The target is a bacterial cyclic nucleotide-binding domain-containing protein.

Target sequence: MISPERLRKQPHCAGAPEELLRKVAMLADERPFRKDEGLFEEGMPATHLLFLESGEVNIVYTLGSGHKVTVDTLAAGDVMAWSALLEPHVLTASGVARTDGVCIAIQGEGLRKLCVENPAYGYVMMTQVARTLRDRLTATRIQLAAA

Starting minibinder sequence: MSRRERRAAREFYRLMKEFVDRLRNADDPVEEFADALRDLVREAQRYGISPRDSLERVRRYLRVQAANDPDPNSLPEQLLDLFDGVEAEILAEV

Predicted complex (target, then binder):
């Protein structure tokens, strides 16, 4: 369990009512990580949404050849493992720590229920998911343009 | 997305390619970096892309390039080491 005060510092939780924030906190755990540690693996069930509190994480695909390519690098304030909120809840990439750091892991099923029960919060959450996906698409297009 | 926003997006992709080509053709890309980044930020601003947004896009690009280069002293890594200082200079000018 993470303190509600710590969660409120995250952009996604800043405006949430205190009672709702406490429910989110009951679903959350701190996960410290070390450089090169695998945080999540492509193809596995997406059971938790991850908020990057400190450190950097590479987003990695395994190509058909078996070669791995980094397609994005996330920093503090970013959210990852969005598949926990989006059906079919299967991770579409791997996350590998670029540095030491800490993320906050929130149980996906419980968070989805809270979003349904609290539509205003659900809207804010899904808007932030959409912005993250758009920013990743932009970053990918820049990589392609500059190649 | 509006016609203006689509045009801005296409122009940023062109500016990124020009930025990368400029560094590839430079005798000393590390020395050229500050001027190249400043020029990109200024041009992107003419298309309505904020200096902070442009800087974040370039930083993110370099992080991916560094992550895919096995050399720990690759050009992207060297440029990332300089990035905060150059960013501070550019933002002080706007």
């Amino acid at each position: 369990m993470i303190s509600p005060e710590r969660l409120r510092k995250q952009p996604h939780c800043a405006g949430a009512p205190e009672e709702l924030l406490r429910k989110v906190a009951m679903l959350a755990d701190e996960r410290p990580f070390r450089k090169d540690e695998g945080l999540f693996e492509e193809g596995m069930p997406a059971t938790h949404l991850l908020f990057l509190e400190s450190g950097e994480v590479n987003i990695v695909y395994t190509l058909g050849s078996g070669h791995k390519v980094t397609v994005d690098t996330l920093a503090a304030g970013d959210v990852m493992a969005w598949s926990a909120l989006l059906e079919p809840h299967v991770l579409t990439a791997s996350g590998v720590a670029r540095t030491d750091g800490v993320c906050i892991a929130i149980q996906g099923e419980g968070l989805r229920k809270l979003c349904v029960e609290n539509p205003a919060y659900g809207y804010v959450m899904m808007t932030q998911v959409a912005r993250t996906l758009r920013d990743r698409l932009t970053a990918t297009r820049i990589q392609l343009a500059a190649a | 997305m509006s016609r203006r926003e689509r045009r801005a997006a296409r122009e940023f992709y062109r500016l990124m390619k020009e930025f990368v080509d400029r560094l590839r053709n430079a005798d000393d890309p590390v020395e050229e970096f500050a001027d190249a980044l400043r020029d990109l930020v200024r041009e992107a601003q003419r298309y309505g892309i904020s200096p902070r947004d442009s800087l974040e896009r370039v930083r993110r690009y370099l992080r991916v390039q560094a992550a895919n280069d096995p050399d720990p002293n690759s050009l992207p890594e060297q440029l990332l080491d300089l990035f905060d200082g150059v960013e501070a200079e550019i933002l002080a000018e706007v």

All structures and binding outcomes here are computed predictions, not assay results.

## Candidate 1

What do p.Tyr13Glu, p.Tyr61Phe and p.Leu80Phe do to the binder? Tyr13 (helix 1) lies against target Arg141, Ile142 and Ala145, and Tyr61 (helix 3) against target Ile142, Gln143 and Ala146. Leu80 (helix 4) grazes target Arg98.

Prediction: Binding is essentially unchanged, so the starting design remains the parent. Glu13 gains a salt bridge to target Arg141, but both it and Phe61 lose Ile142, perhaps an even trade.

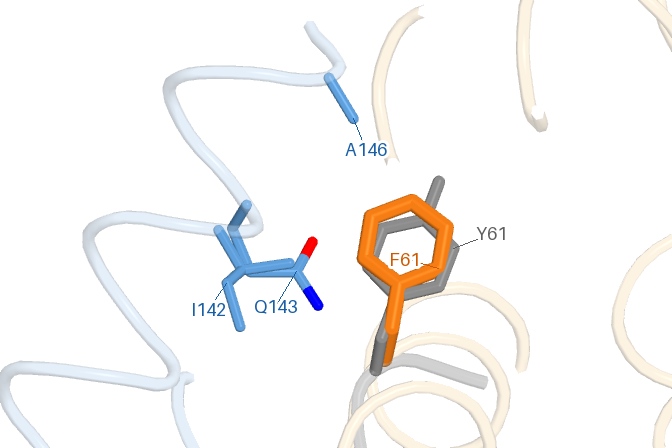
p.Tyr61Phe beside target Ile142, Gln143 and Ala146, with the old side chain gray, the new one orange and target residues blue. Here and below, any dashes link polar atoms that lie close in one sampled model; the description keeps to bonds found in a majority of the models.

## Candidate 2

How about p.Tyr13Phe with p.Arg57Asn? Both original residues touch target Ile142, Arg57 from helix 3.

Prediction: Binding stays about level, and the parent stands. Both replacements keep their packing, suggesting that neither the hydroxyl nor the positive charge is essential.

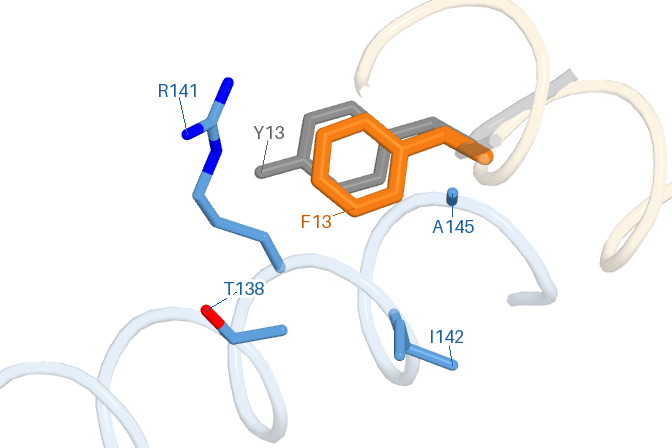
p.Tyr13Phe with target Thr138, Arg141, Ile142 and Ala145.

## Candidate 3

What follows from p.Arg60Tyr, p.Arg63His and p.Gln65Asn in helix 3? The arginines form salt bridges with target Asp72 and Glu56, respectively, while Gln65 hydrogen-bonds to target Gln143.

Prediction: The trio is predicted to weaken binding sharply, and no reliable complex emerges. Removing the positive partners of these acidic residues is a plausible cause, though the shorter Asn65 may contribute.

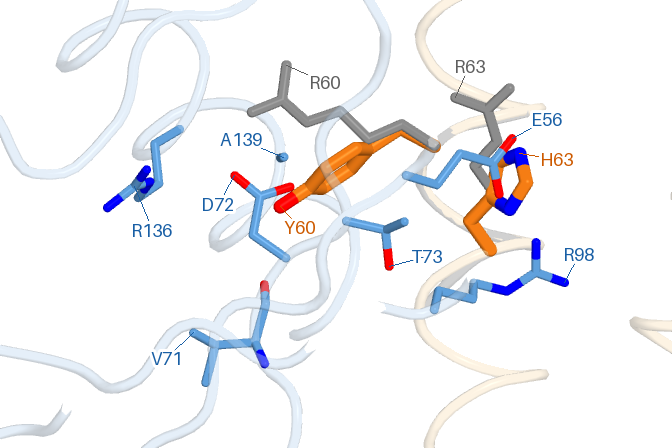
p.Arg60Tyr and p.Arg63His overlaid on the parent's pose, near target Glu56, Asp72 and Thr73.

## Candidate 4

What happens with p.Val20Ala and p.Val64Ala? Val20 (helix 1) meets target Ala146, and Val64 (helix 3) nestles against target Val71, Asp72 and Gln143.

Prediction: This pair is predicted to weaken binding. Ala20 still reaches Ala146, but Ala64 touches only target Thr70, so lost packing at position 64 is the likelier cause.

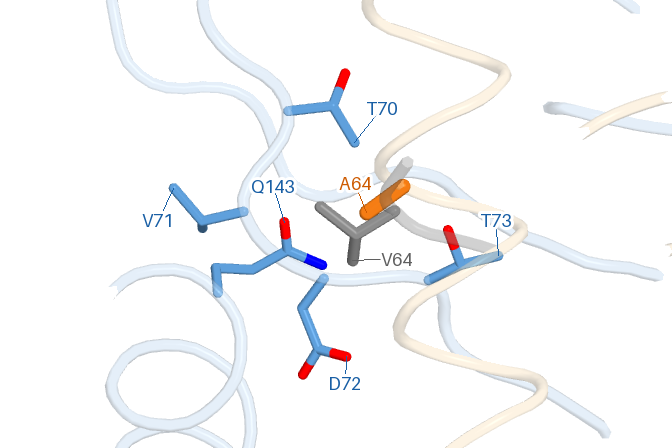
p.Val64Ala with target Thr70, Val71, Asp72 and Gln143.

## Candidate 5

What if p.Val20Ala comes with p.Lys17Arg and p.Ala67Gly? Besides Val20's contact with target Ala146, Lys17 skims the target's Ala145 to Ala147, and Ala67 rests on target Thr70.

Prediction: The combination is predicted to strengthen binding and becomes the parent. Arg17 hydrogen-bonds to the backbone of target Ala145 and Ala147, and Gly67 makes a backbone hydrogen bond to Thr70. Arginine's branched tip and glycine's flexibility may both help, though their effects cannot be separated.

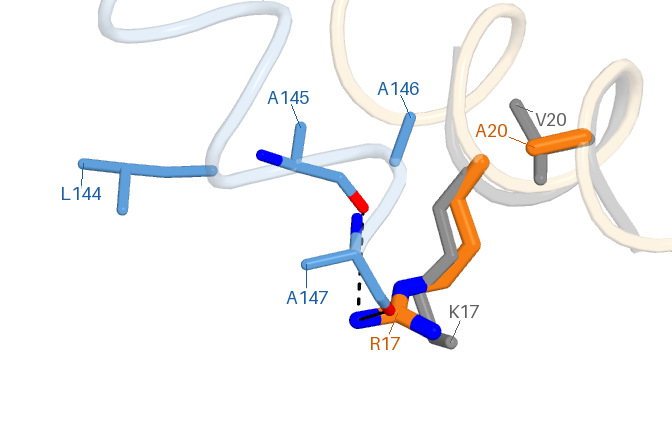
p.Lys17Arg and p.Val20Ala by target Ala145, Ala146 and Ala147.

## Candidate 6

Where do p.Val64His and p.Leu80Asp lead? Val64 sits against target Val71, Asp72 and Gln143, while Leu80 only brushes target Arg98.

Prediction: They are predicted to weaken binding greatly, leaving the binder's placement uncertain. Histidine may fit poorly in valine's space, and a charge at position 80 could disturb the binder's fold.

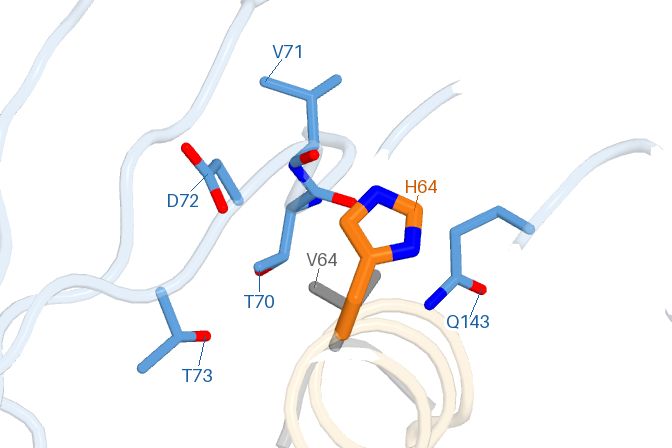
p.Val64His overlaid on the parent's pose, near target Val71, Asp72 and Gln143.

## Candidate 7

What is the effect of p.Arg63Tyr and p.Ala66Tyr? Arg63 pairs with target Glu56 and touches Thr73, and Ala66 lies just within reach of target Arg98.

Prediction: The tyrosines are predicted to weaken binding severely, with no dependable docking. As in candidate 3, Glu56 loses its arginine partner, though crowding by the rings could also matter.

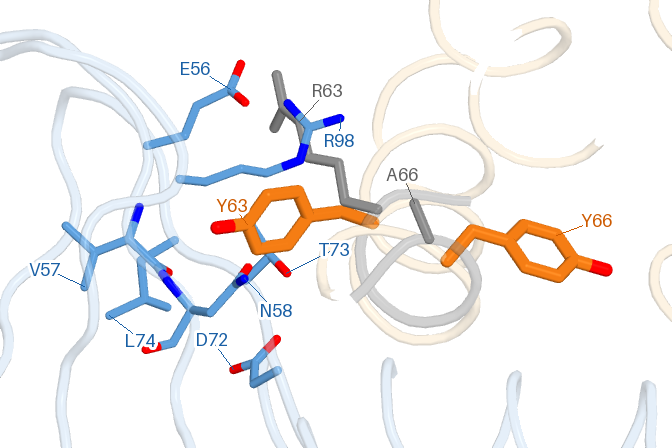
p.Arg63Tyr and p.Ala66Tyr overlaid on the parent's pose, near target Glu56, Thr73 and Arg98.

## Candidate 8

How do p.Arg24Lys, p.Tyr61Arg and p.Val64Thr fare? Arg24 hydrogen-bonds to the backbone of target Ala146, while Tyr61 and Val64 both press on target Gln143 and nearby residues.

Prediction: Together they are predicted to weaken binding markedly, and the complex is poorly defined. Making the two central packing residues more polar may be the problem.

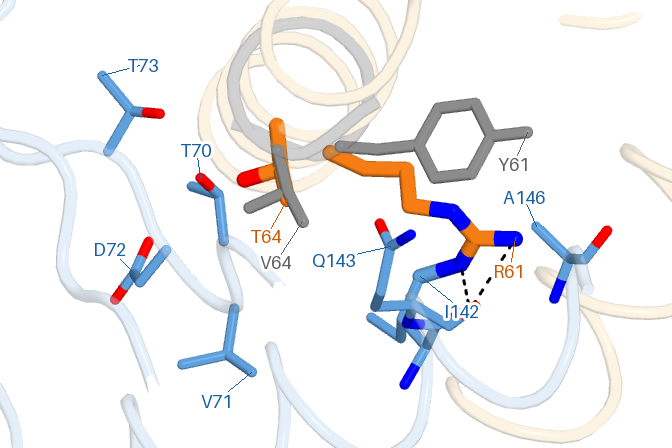
p.Val64Thr and p.Tyr61Arg with target Val71, Asp72, Ile142, Gln143 and Ala146.

## Candidate 9

What about p.Tyr13Arg, p.Arg17Thr and p.Asn68Val? Tyr13 covers target Arg141, Ile142 and Ala145. Arg17 hydrogen-bonds to the target's backbone at Ala145 and Ala147, and Asn68 does so at Thr70.

Prediction: This set is predicted to weaken binding heavily and yields no trustworthy pose. Threonine is probably too short for arginine's role, valine's side chain cannot hydrogen-bond, and Arg13 could repel target Arg141.

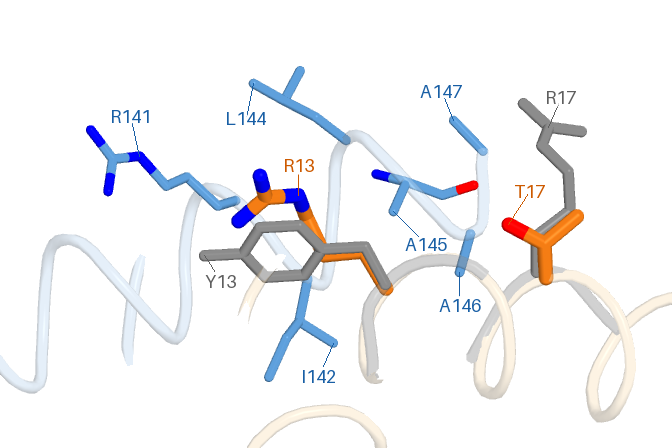
p.Tyr13Arg and p.Arg17Thr overlaid on the parent's pose, near target Arg141, Ile142, Ala145 and Ala147.

## Candidate 10

How does the binder respond to p.Tyr13His, p.Arg57Ile and p.Val64Leu? Tyr13 and Arg57 flank target Ile142, and Val64 contacts target Val71, Asp72 and Gln143.

Prediction: The changes are predicted to weaken binding substantially, without a settled pose. Positions 13 and 57 have tolerated other substitutions, which hints that even leucine is the wrong shape for position 64.

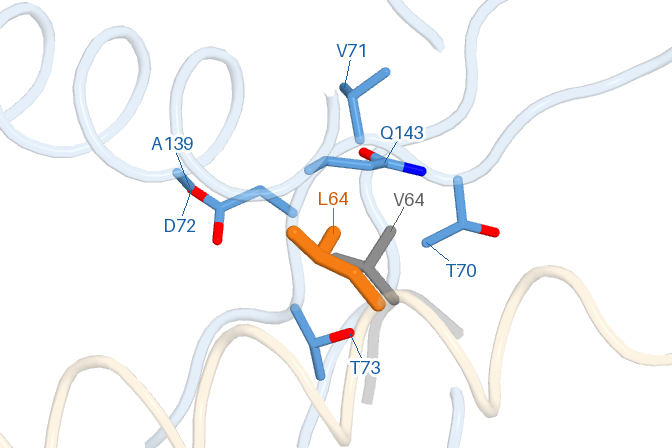
p.Val64Leu with target Val71, Asp72 and Gln143.

## Candidate 11

What comes of p.Ala9Gln in helix 1 and p.Asp53Tyr in helix 3? Neither original residue touches the target consistently.

Prediction: These substitutions are predicted to strengthen binding and are carried forward. Gln9 only grazes target Arg141, and Tyr53 target Thr138, which explains little. The benefit may be indirect, since binder Arg57 now hydrogen-bonds to the backbone of target Asp135 and leans on Thr138.

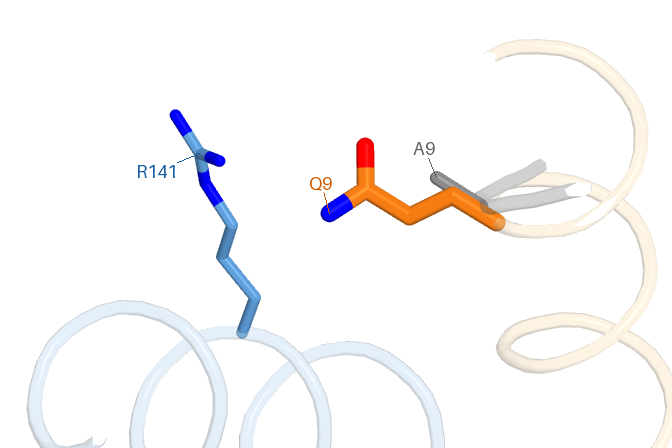
p.Ala9Gln beside target Arg141.

## Candidate 12

What do p.Tyr61Ile, p.Val64Ala and p.Glu77Asp bring? Tyr61 spans target Ile142, Gln143 and Ala146, Val64 meets target Thr70 to Asp72 and Gln143, and Glu77 forms a salt bridge with target Arg98.

Prediction: Shrinking all three is predicted to weaken binding drastically, and no convincing complex forms. The smaller side chains may leave gaps in the center and fall short of Arg98.

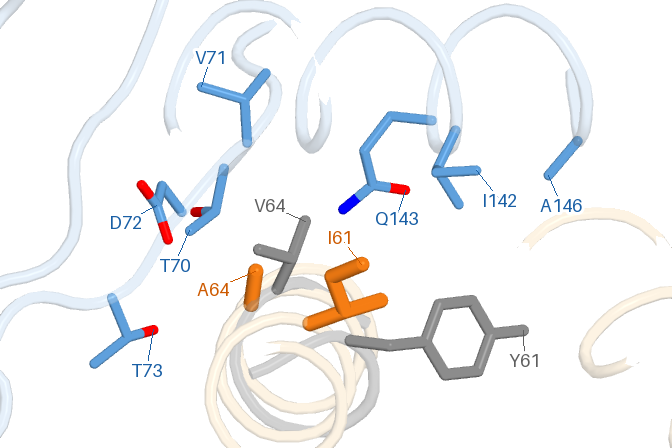
p.Val64Ala and p.Tyr61Ile with target Val71, Asp72, Ile142, Gln143 and Ala146.

## Candidate 13

How do p.Gln9Glu, p.Arg17His and p.Ala20Ile affect helix 1? Gln9 brushes target Arg141, Arg17 now lies against target Ala145 and Ala146, and Ala20 touches Ala146.

Prediction: They are predicted to weaken binding considerably. Glu9 gains a salt bridge to Arg141 and Ile20 keeps Ala146, but His17 scarcely reaches Ala145. Binder Phe12 and Arg57 lose target Ile142, suggesting that the helices sit less snugly.

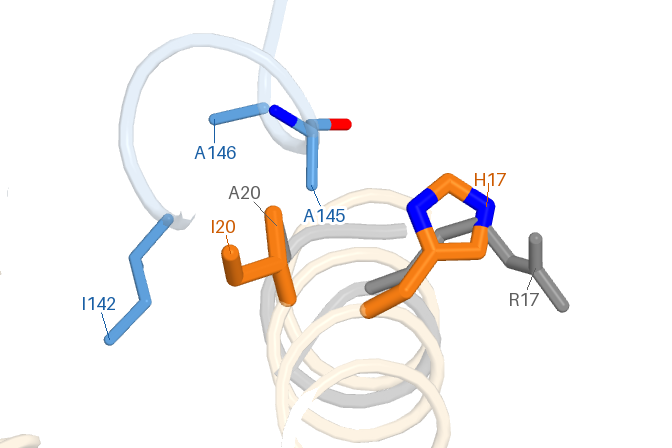
p.Arg17His and p.Ala20Ile with target Ile142, Ala145 and Ala146.

## Candidate 14

What results from p.Arg24Phe and p.Asn68Leu? Arg24 and Asn68 hydrogen-bond to the target's backbone at Ala146 and Thr70, respectively.

Prediction: The pair is predicted to weaken binding steeply, with no clear binding mode. Neither new side chain can hydrogen-bond, probably leaving those backbone groups without partners.

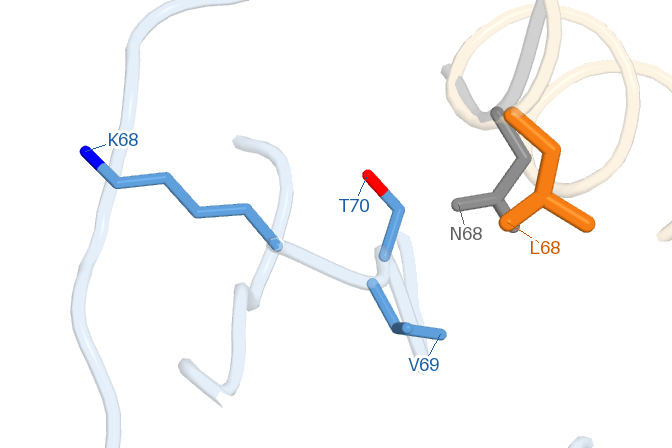
p.Asn68Leu overlaid on the parent's pose, beside target Lys68, Val69 and Thr70.

## Candidate 15

And p.Arg57Lys with p.Val64His? Arg57 makes a salt bridge and a hydrogen bond with target Asp135 and touches Thr138 and Ile142. Val64 fits against target Thr70 to Asp72 and Gln143.

Prediction: This candidate is predicted to weaken binding by a wide margin. His64 hydrogen-bonds to Thr70 and Gln143 but loses Asp72, while Lys57 lets go of Asp135. The new bonds apparently cannot offset the losses.

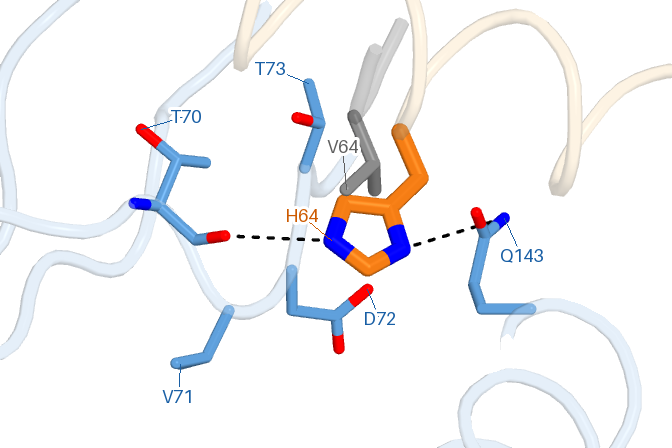
p.Val64His with target Thr70, Val71, Asp72 and Gln143.

## Candidate 16

What changes with p.Glu56Tyr and p.Arg57Trp? The binder's Glu56 has no stable target contact, while Arg57 engages target Asp135, Thr138 and Ile142.

Prediction: The two aromatics are predicted to strengthen binding and are kept. Trp57 gives up the salt bridge and hydrogen bond but spreads across target Asp135, Thr138, Ala139 and Ile142. Its broad ring probably suits this helical surface, though Tyr56, still without a steady contact, could help indirectly.

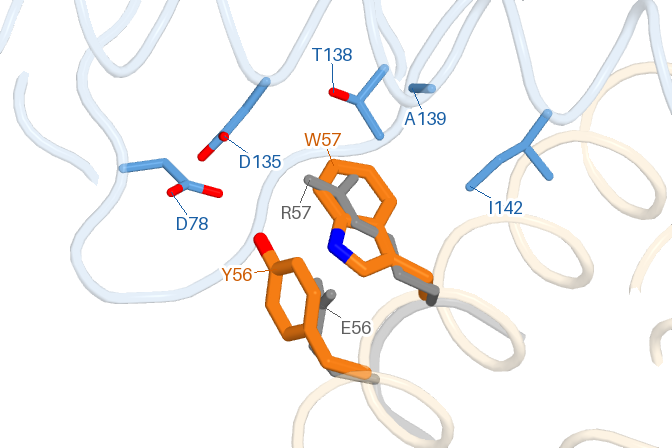
p.Arg57Trp and p.Glu56Tyr with target Asp135, Thr138, Ala139 and Ile142.

## What the target wants

Candidate 16 is the best design overall, with a confidently modelled interface and far stronger predicted binding than the start. It carries p.Ala9Gln, p.Lys17Arg, p.Val20Ala, p.Asp53Tyr, p.Glu56Tyr, p.Arg57Trp and p.Ala67Gly.

Final sequence: MSRRERRAQREFYRLMREFADRLRNADDPVEEFADALRDLVREAQRYGISPRYSLYWVRRYLRVQAGNDPDPNSLPEQLLDLFDGVEAEILAEV

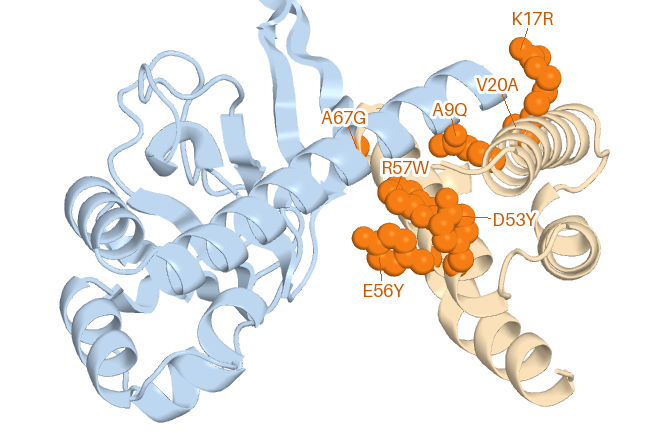
The final complex, with the target pale blue, the binder pale orange and side chains that differ from the start as orange spheres.

The predictions favor aromatic and nonpolar cover for the target helix around Ile142, supplied by binder Phe12, Tyr13, Met16, Trp57 and Tyr61, with a small Ala20 against target Ala146. They also favor valine at binder position 64, between the target's Val71 and Gln143. Every candidate that replaces it fares worse, although each carries other substitutions too.

Around that center, the models favor hydrogen bonds to the target's backbone, from binder Arg17 and Arg24 at Ala145 and Ala146 and from binder Asn68 at Thr70. Binder Gly67 also bonds to target Thr70, and Gln65 to target Gln143. Charges are matched as well: binder Arg60, Arg63 and Glu77 pair with target Asp72, Glu56 and Arg98, respectively.

The predictions argue against resizing Val64, dropping the ring at position 61, removing the arginines at 60 and 63, or replacing the backbone-binding side chains with short or nonpolar ones. They give little reason to add a salt bridge to target Arg141 at the cost of packing on Ile142.